A nanobody against an XRE-family helix-turn-helix domain

The surface this nanobody covers is a mostly helical patch on the XRE-family helix-turn-helix domain of a DNA-binding transcriptional regulator from Actinomycetes. All structures and outcomes here are computed, with each effect judged by comparing predicted interfaces, and nothing is measured.

Target: MSRVRAAQLPPVAVRRSIRRRANASLRDMGLTLGVSPMTVLRWEHGTSEPRLENAIAYRRLLDALHEATR

Starting nanobody: EVQLVESGGGLVRAGGSLRLSCAASLRPSDFPLASLGWFRQDPGKEREFVAAIFWGLNVTSYPDSVKGRFTISKDNARNAVYLQMNNLKPEDTAVYYCAVARLSSRRVEDYDYWGQGTQVTVSS

Predicted starting complex, target first:
Amino acid sequence: MSRVRAAQLPPVAVRRSIRRRANASLRDMGLTLGVSPMTVLRWEHGTSEPRLENAIAYRRLLDALHEATR
Amino acid sequence: EVQLVESGGGLVRAGGSLRLSCAASLRPSDFPLASLGWFRQDPGKEREFVAAIFWGLNVTSYPDSVKGRFTISKDNARNAVYLQMNNLKPEDTAVYYCAVARLSSRRVEDYDYWGQGTQVTVSS
């Protein structure tokens, strides 16, 4: 799988839904991804975009949380 | 910085049970979405995913080969993770490793810290 495809993220509302179903806080996400909770909030609202490396990590975390809670 | 110590391995007849323990020096506040996982390895082969649990969540993951026979659990007070292995088969014979990943995964390459391993031998 190419790095560009690995960086593709679900729609912003889905990002928040995945996090909330897993009972993960913005702080939990930020500590895990190495970014501030405010950065995660902006990504969930679509007011900023993660760069390639952050997008890959974020996509991987969202996939893991989604898989663990389905 | 993270230390992992496995115990509980041994020899058991097919159909028997073992419980593995993994003592971890993690602080949950530093790794809220870290997962602790168990992997196993035959000599000359790649490590195979066996089970994982999120440190800060009550969610587990298993491959089909062990689902229904193995159960992973955690004790946050003791910073410990356990693997209960029931109905053991000769193909479960392996060195079992406890490991930690910052991002939950079934893939070996995503785990950053590893224990020294404990031998499980299931006699036919």

Residues are numbered sequentially along each chain, without an antibody numbering scheme. Each trial changes the binder and is compared with the running best, initially the starting design, which has no reliably predicted position on the target.

Q: Trial 1 combines L33M in CDR1 with L57Y in CDR2. How does the pair fare?

A: It comes out behind in the prediction and is dropped. Neither this variant nor the start docks convincingly, so there are no contacts to explain the difference.

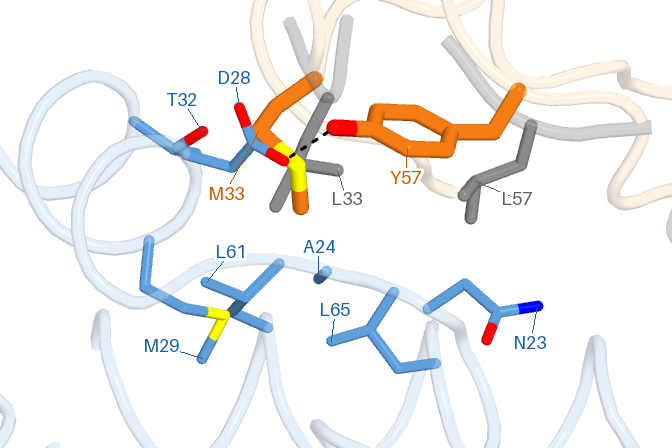
L33M and L57Y near target Asp28, Met29 and Thr32, with old side chains gray, new ones orange and target residues blue. In every panel, a dashed line is a polar contact in that particular model; the text goes by what most predictions agree on, which may be fewer bonds.

Q: What does L33K alone do in trial 2?

A: The modelled interaction gets stronger, and this becomes the running best. A credible pose appears, with binder Lys33 resting against target Thr32. Lysine offers a flexible stem and a charged tip, which may suit a partly exposed site better than a wholly hydrophobic leucine.

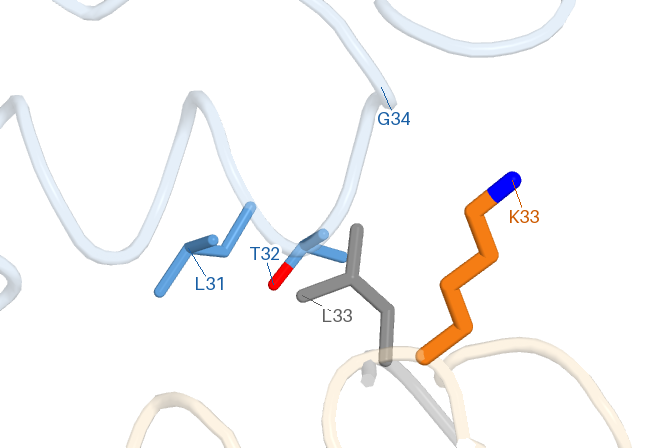
L33K near target Leu31, Thr32 and Gly34, with the old binder overlaid on the new pose.

Q: Trial 3 makes S104F in CDR3. What follows?

A: The variant is expected to be a much weaker binder, so serine stays. Binder Ser104 only grazes target Thr32, Leu61 and Ala64, and with phenylalanine the pose becomes uncertain. Light contact need not mean there is room for a ring.

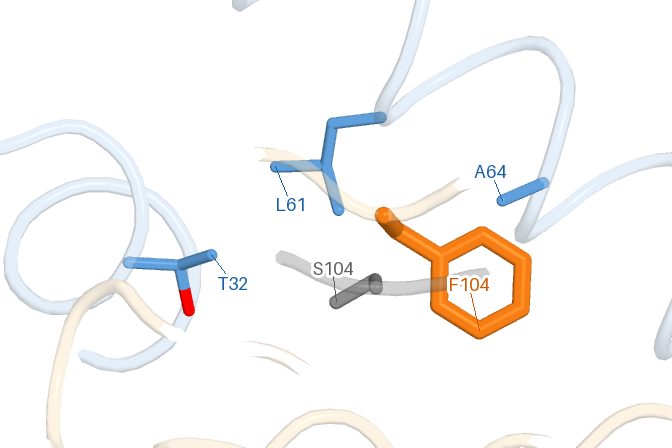
S104F beside target Thr32, Leu61 and Ala64.

Q: How does G56Y, in CDR2, compare in trial 4?

A: It falls behind in the prediction and is set aside. Binder Gly56 just brushes target Asp28, whereas tyrosine packs against target Leu31, and binder Phe54 gains contact with target Leu61. However, the backbone of binder Pro32 loses its hydrogen bond to target Thr32, a cost that may outweigh the added packing.

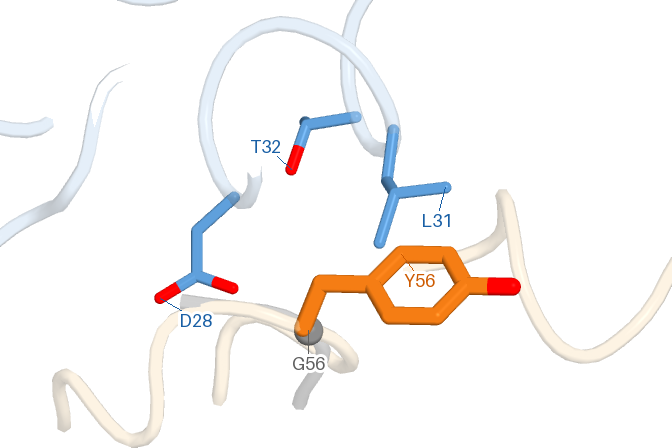
G56Y beside target Asp28, Leu31 and Thr32.

Q: Trial 5 replaces neighbouring CDR3 arginines through R106H and R107S. What is the effect?

A: The modelled interaction gets far weaker, and both arginines stay. Binder Arg106 lies against target Glu67, while binder Arg107 sits near the similarly charged target Arg60. Removing that repulsion might seem helpful, but the variant has no dependable pose. Positive charge near Glu67 may matter more, though the two changes cannot be separated.

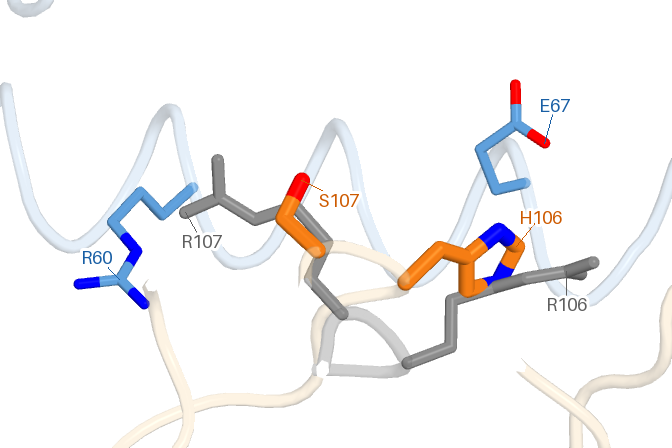
R106H and R107S with target Arg60 and Glu67.

Q: What happens with G56H in trial 6?

A: A weaker binder is expected, so glycine remains. The faint contact of binder Gly56 with target Asp28 gives way to uncertain docking. Taken with tyrosine, histidine suggests that a rigid ring fits poorly here.

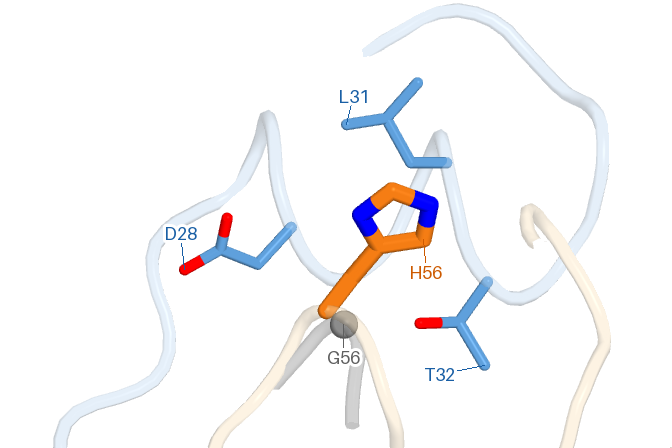
G56H near target Asp28, Leu31 and Thr32.

Q: In trial 7, what comes of S61F in CDR2?

A: It lands far behind in the prediction and is discarded. Binder Ser61 sits against target Ala68, and phenylalanine leaves the binder without a convincing placement. These small side chains probably let the two backbones approach too closely to admit a bulky one.

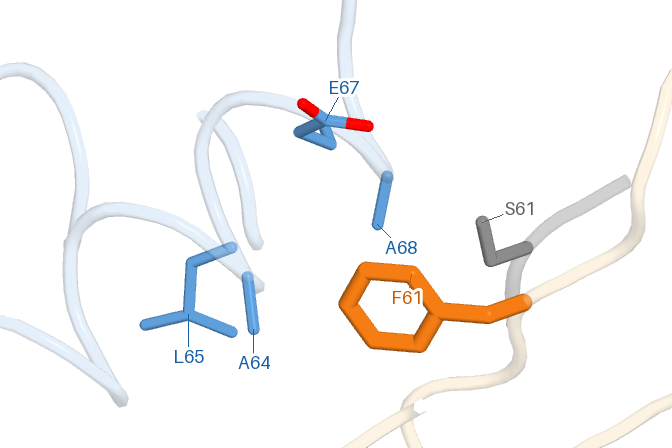
S61F beside target Ala64, Leu65, Glu67 and Ala68.

Q: Trial 8 pairs F54M with G56Q, both in CDR2. How do they do?

A: The result is expected to be a stronger binder, and both changes enter the running best. Binder Phe54 packs against target Ala64 and Leu65, whereas methionine meets target Leu61. Binder Gln56 turns glycine's glancing contact into a hydrogen bond with target Asp28 and packs against Asp28 and Leu31. Its flexible amide may reach where the rings cannot, but neither change is tested alone.

The pose also shifts. Binder Arg102 gains a hydrogen bond to the backbone of target Leu33, and binder Leu103 gains packing with target Ala57. Binder Pro32 and Lys33 give up their hydrogen bond and packing, respectively, with target Thr32, and binder Leu57 leaves target Met29.

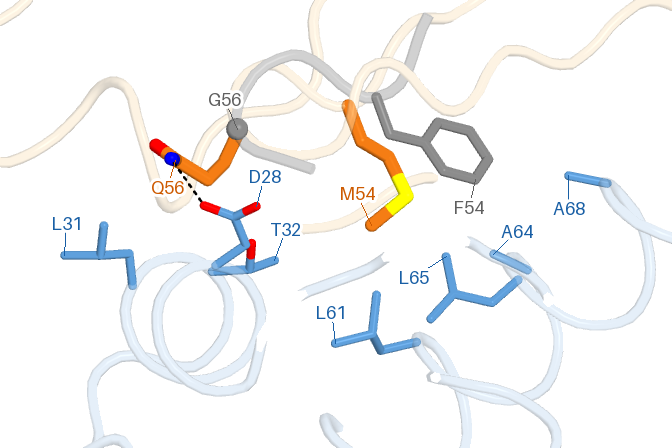
F54M and G56Q with target Asp28, Leu31, Leu61, Ala64 and Leu65.

Q: What does P32W do to CDR1 in trial 9?

A: The modelled interaction weakens sharply, so proline is kept. Binder Pro32 leans on target Leu31, while the tryptophan variant has no trustworthy pose. Tryptophan adds bulk and removes proline's restraint on the backbone, and either could unsettle the loop.

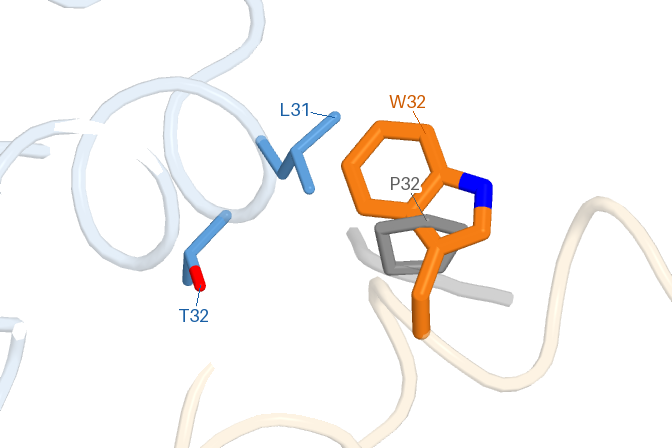
P32W next to target Leu31 and Thr32.

Q: Trial 10 makes L103S in CDR3. Where does that leave the design?

A: Far behind in the prediction, so the change is dropped. Binder Leu103 packs against target Ala57 and Arg60, and with serine the docking is no longer reliable. Leucine probably supplies a fitted hydrophobic anchor against the alanine and the arginine's stem, which a short polar group cannot replace.

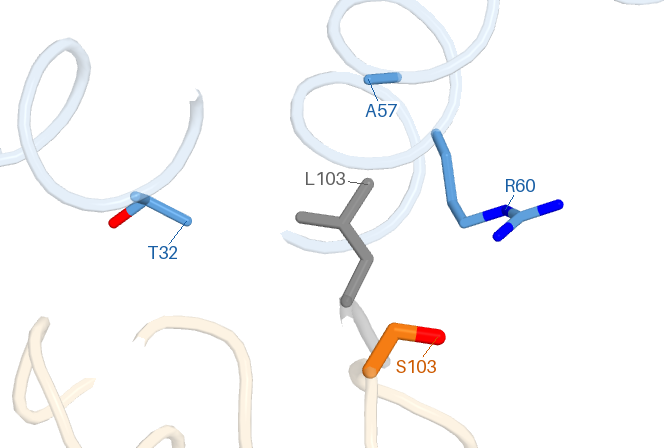
L103S with target Thr32, Ala57 and Arg60.

Q: How do Q56N and L103W fare together in trial 11?

A: They are expected to make a far weaker binder, and neither is kept. Binder Asn56, shorter than glutamine, loses the hydrogen bond to target Asp28 and only skims Asp28, Leu31 and Thr32. Binder Trp103 retains leucine's contacts and adds target Leu61. Binder Met54 gains target Leu65, while binder Pro32 loses target Leu31. The shortened amide, the larger ring or both may be responsible.

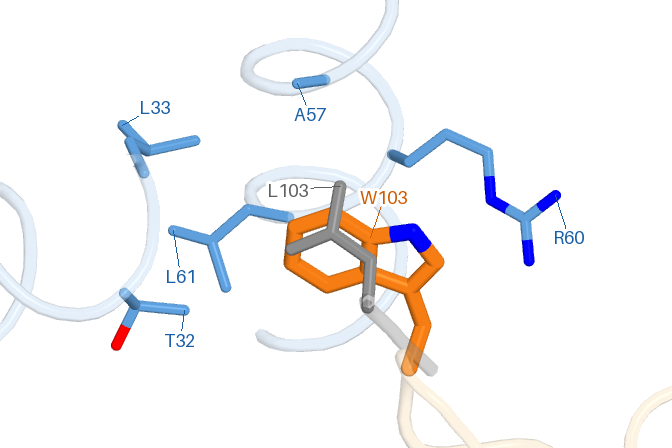
L103W among target Thr32, Leu33, Ala57, Arg60 and Leu61.

Q: Trial 12 lengthens an acidic CDR3 side chain with D110E. What is the result?

A: The prediction is essentially level, and aspartate stays. Either acid at binder position 110 forms a salt bridge with target Arg60, whose flexibility presumably absorbs the difference in length.

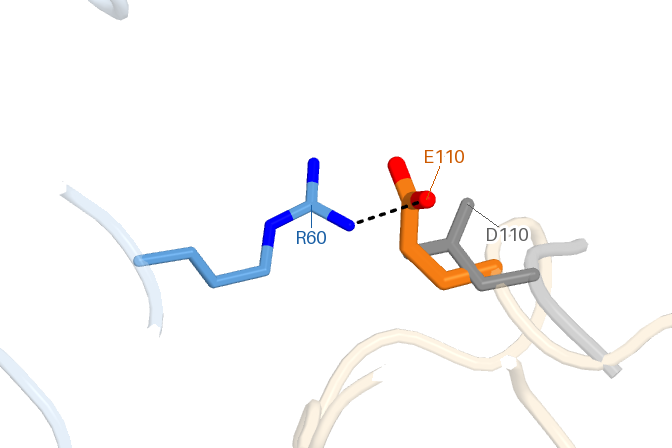
D110E with target Arg60.

Q: What does L57Y do on its own, in trial 13?

A: The modelled interaction becomes much weaker, and leucine is retained. Binder Leu57 nestles among target Ala24, Asp28, Thr32 and Leu61, but the tyrosine variant cannot be placed with confidence. The hollow seems to fit a compact branched side chain better than a long ring, consistent with trial 1.

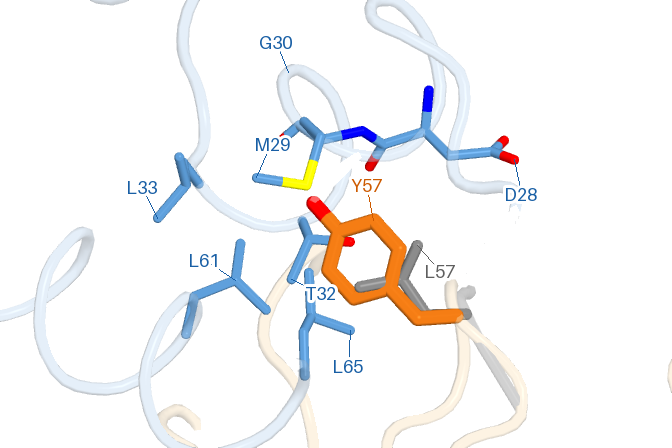
L57Y near target Asp28, Met29, Thr32 and Leu61, with the variant overlaid on the earlier pose.

Q: Trial 14 brings S105N to CDR3. How does it compare?

A: It comes out ahead in the prediction and becomes the running best. Binder Ser105 hardly reaches target Arg60, whereas asparagine packs against target Ala64 and Ala68. A slightly larger side chain plausibly fills the shallow space over these alanines, about one helical turn apart.

Elsewhere, binder Lys33 gains a hydrogen bond to the backbone of target Thr32, binder Met54 trades target Leu61 for Ala64, and binder Leu57 regains target Met29. Packing is lost between binder Pro32 and target Leu31, and between binder Gln56 and target Asp28.

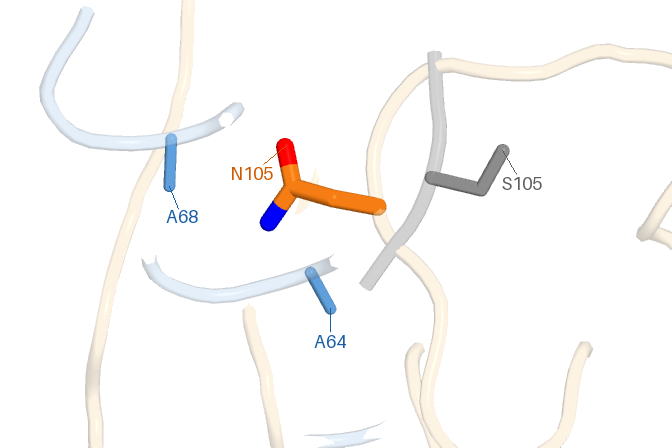
S105N beside target Ala64 and Ala68, with the old binder overlaid on the new pose.

Q: What comes of K33Q in CDR1 with V108A in CDR3, in trial 15?

A: The modelled interaction is about unchanged, so the running best stands. Like lysine, binder Gln33 hydrogen-bonds to the backbone of target Thr32, and it also packs against that residue, suggesting that a positive charge is dispensable here. Neither valine nor alanine at binder position 108 touches the target consistently. Possibly offsetting any gain, binder Gln56 loses its hydrogen bond to target Asp28, and binder Arg102 nears the positive charge of target Arg60.

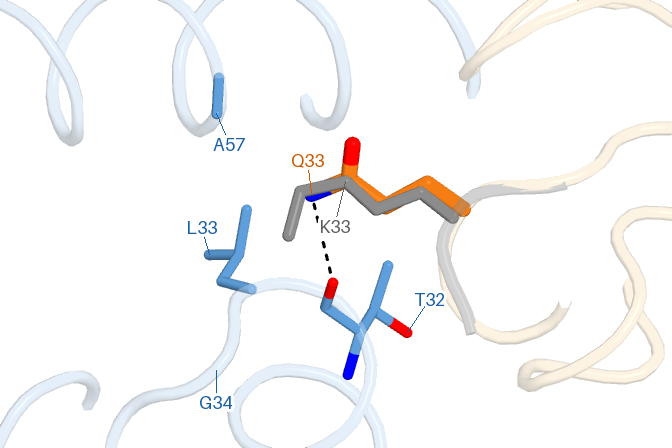
K33Q near target Thr32, Leu33, Gly34 and Ala57.

Q: Trial 16 combines L103P and S104V in CDR3. What happens?

A: A much weaker binder is expected, and both changes are dropped. Binder Leu103 packs against target Ala57, Arg60 and Leu61, while proline merely grazes Ala57 and Arg60. Binder Val104 packs against target Leu33 and Ala57, replacing serine's light contact with Arg60 and Ala64.

The pose moves. Binder Pro32, Met54 and Gln56 regain packing with target Leu31, Leu61 and Asp28, respectively, but binder Lys33, Leu57 and Ser61 lose their links to target Thr32, Met29 and Ala68. Losing the leucine anchor is a likely cause, as in trial 10, although valine may contribute.

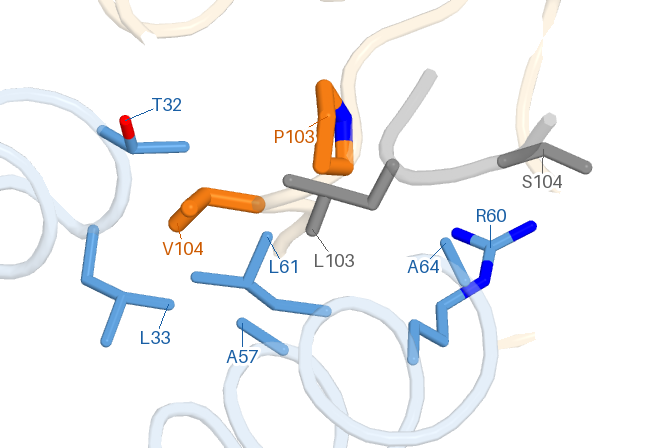
L103P and S104V with target Leu33, Ala57, Arg60, Leu61 and Ala64.

Q: What is the effect of D110S in trial 17?

A: The design falls behind in the prediction, so aspartate remains. Binder Asp110 now only brushes target Arg60, and serine makes no lasting contact. Since glutamate is tolerated in trial 12, negative charge near that arginine probably helps even without a close salt bridge.

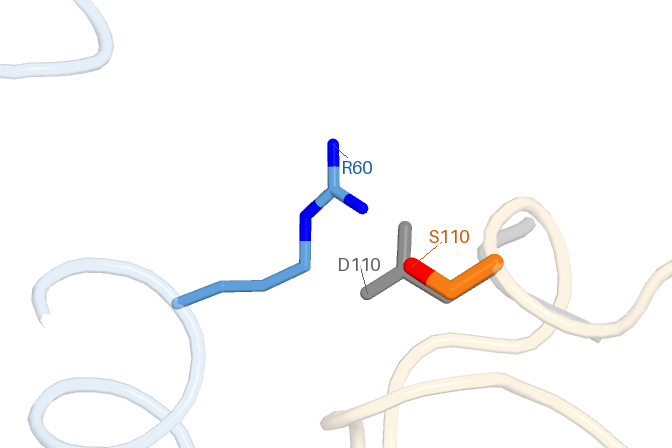
D110S with target Arg60.

Q: How do P32E in CDR1 and R102K in CDR3 fare in trial 18?

A: The modelled interaction gets weaker, and the pair is not kept. Binder Glu32 packs against target Leu31, where proline lightly touches Leu31 and Thr32. Binder Lys102 preserves arginine's backbone hydrogen bond to target Arg60. Binder Met54 and Gln56 gain packing with target Leu61 and Asp28, and binder Asn105 hydrogen-bonds to the backbone of target Ala64. Yet binder Lys33 loses its bond to target Thr32. Removing proline may loosen CDR1, but the contacts do not settle which change is responsible.

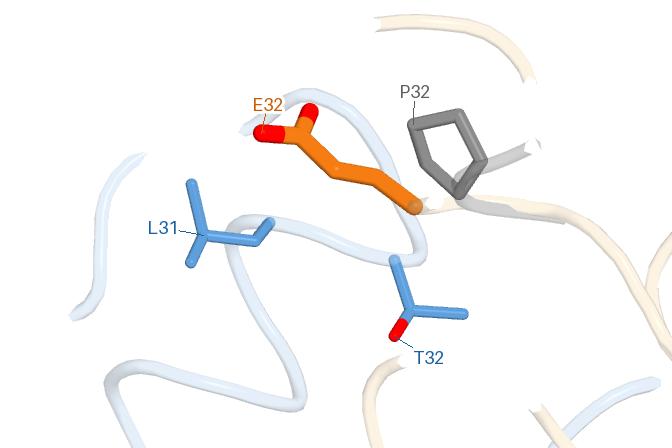
P32E beside target Leu31 and Thr32.

The best design overall comes from trial 14 and carries L33K, F54M, G56Q and S105N. It has a confidently modelled interface and is expected to be a far stronger binder than the start.

Final nanobody: EVQLVESGGGLVRAGGSLRLSCAASLRPSDFPKASLGWFRQDPGKEREFVAAIMWQLNVTSYPDSVKGRFTISKDNARNAVYLQMNNLKPEDTAVYYCAVARLSNRRVEDYDYWGQGTQVTVSS

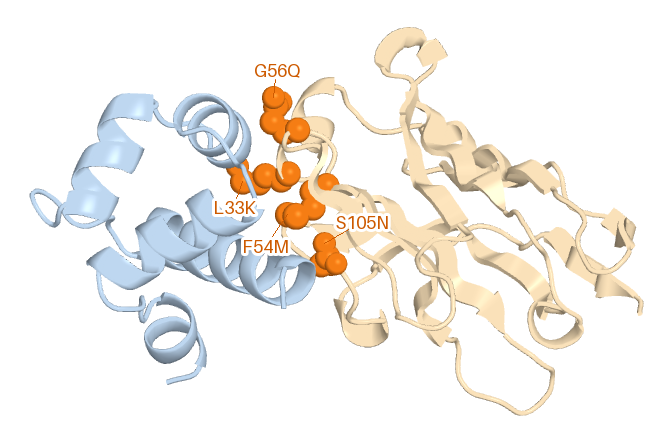
The final complex, with the target pale blue, the binder pale orange and side chains that differ from the start as orange spheres.

For this target, the predictions favor moderately sized hydrophobic side chains supported by flexible polar ones. The clearest anchors are binder Leu103, against target Ala57, Arg60 and Leu61, and binder Leu57, against target Asp28 and Met29. Binder Met54 and Val59 add packing on target Ala64 and Leu65, while compact Asn105 and Ser61 suit the flat surface around target Ala68.

Among polar contacts, they favor lysine or glutamine at binder position 33 to reach the backbone of target Thr32, and glutamine at 56, tested alongside Met54, to reach target Asp28. Target Arg60 takes a hydrogen bond from the backbone of binder Arg102 and appears to prefer an acid at binder position 110. Binder Arg106 and Arg107 are best kept as a pair: Arg107 forms a salt bridge with target Glu67, although Arg106 lies near the like charge of target Arg70.

The predictions disfavor aromatic rings at binder positions 32, 56, 57, 61 and 104, and every tested design that gives up Leu103 or Pro32. Several variants gain contacts and still fall behind, so added packing seems useful only when the existing fit survives.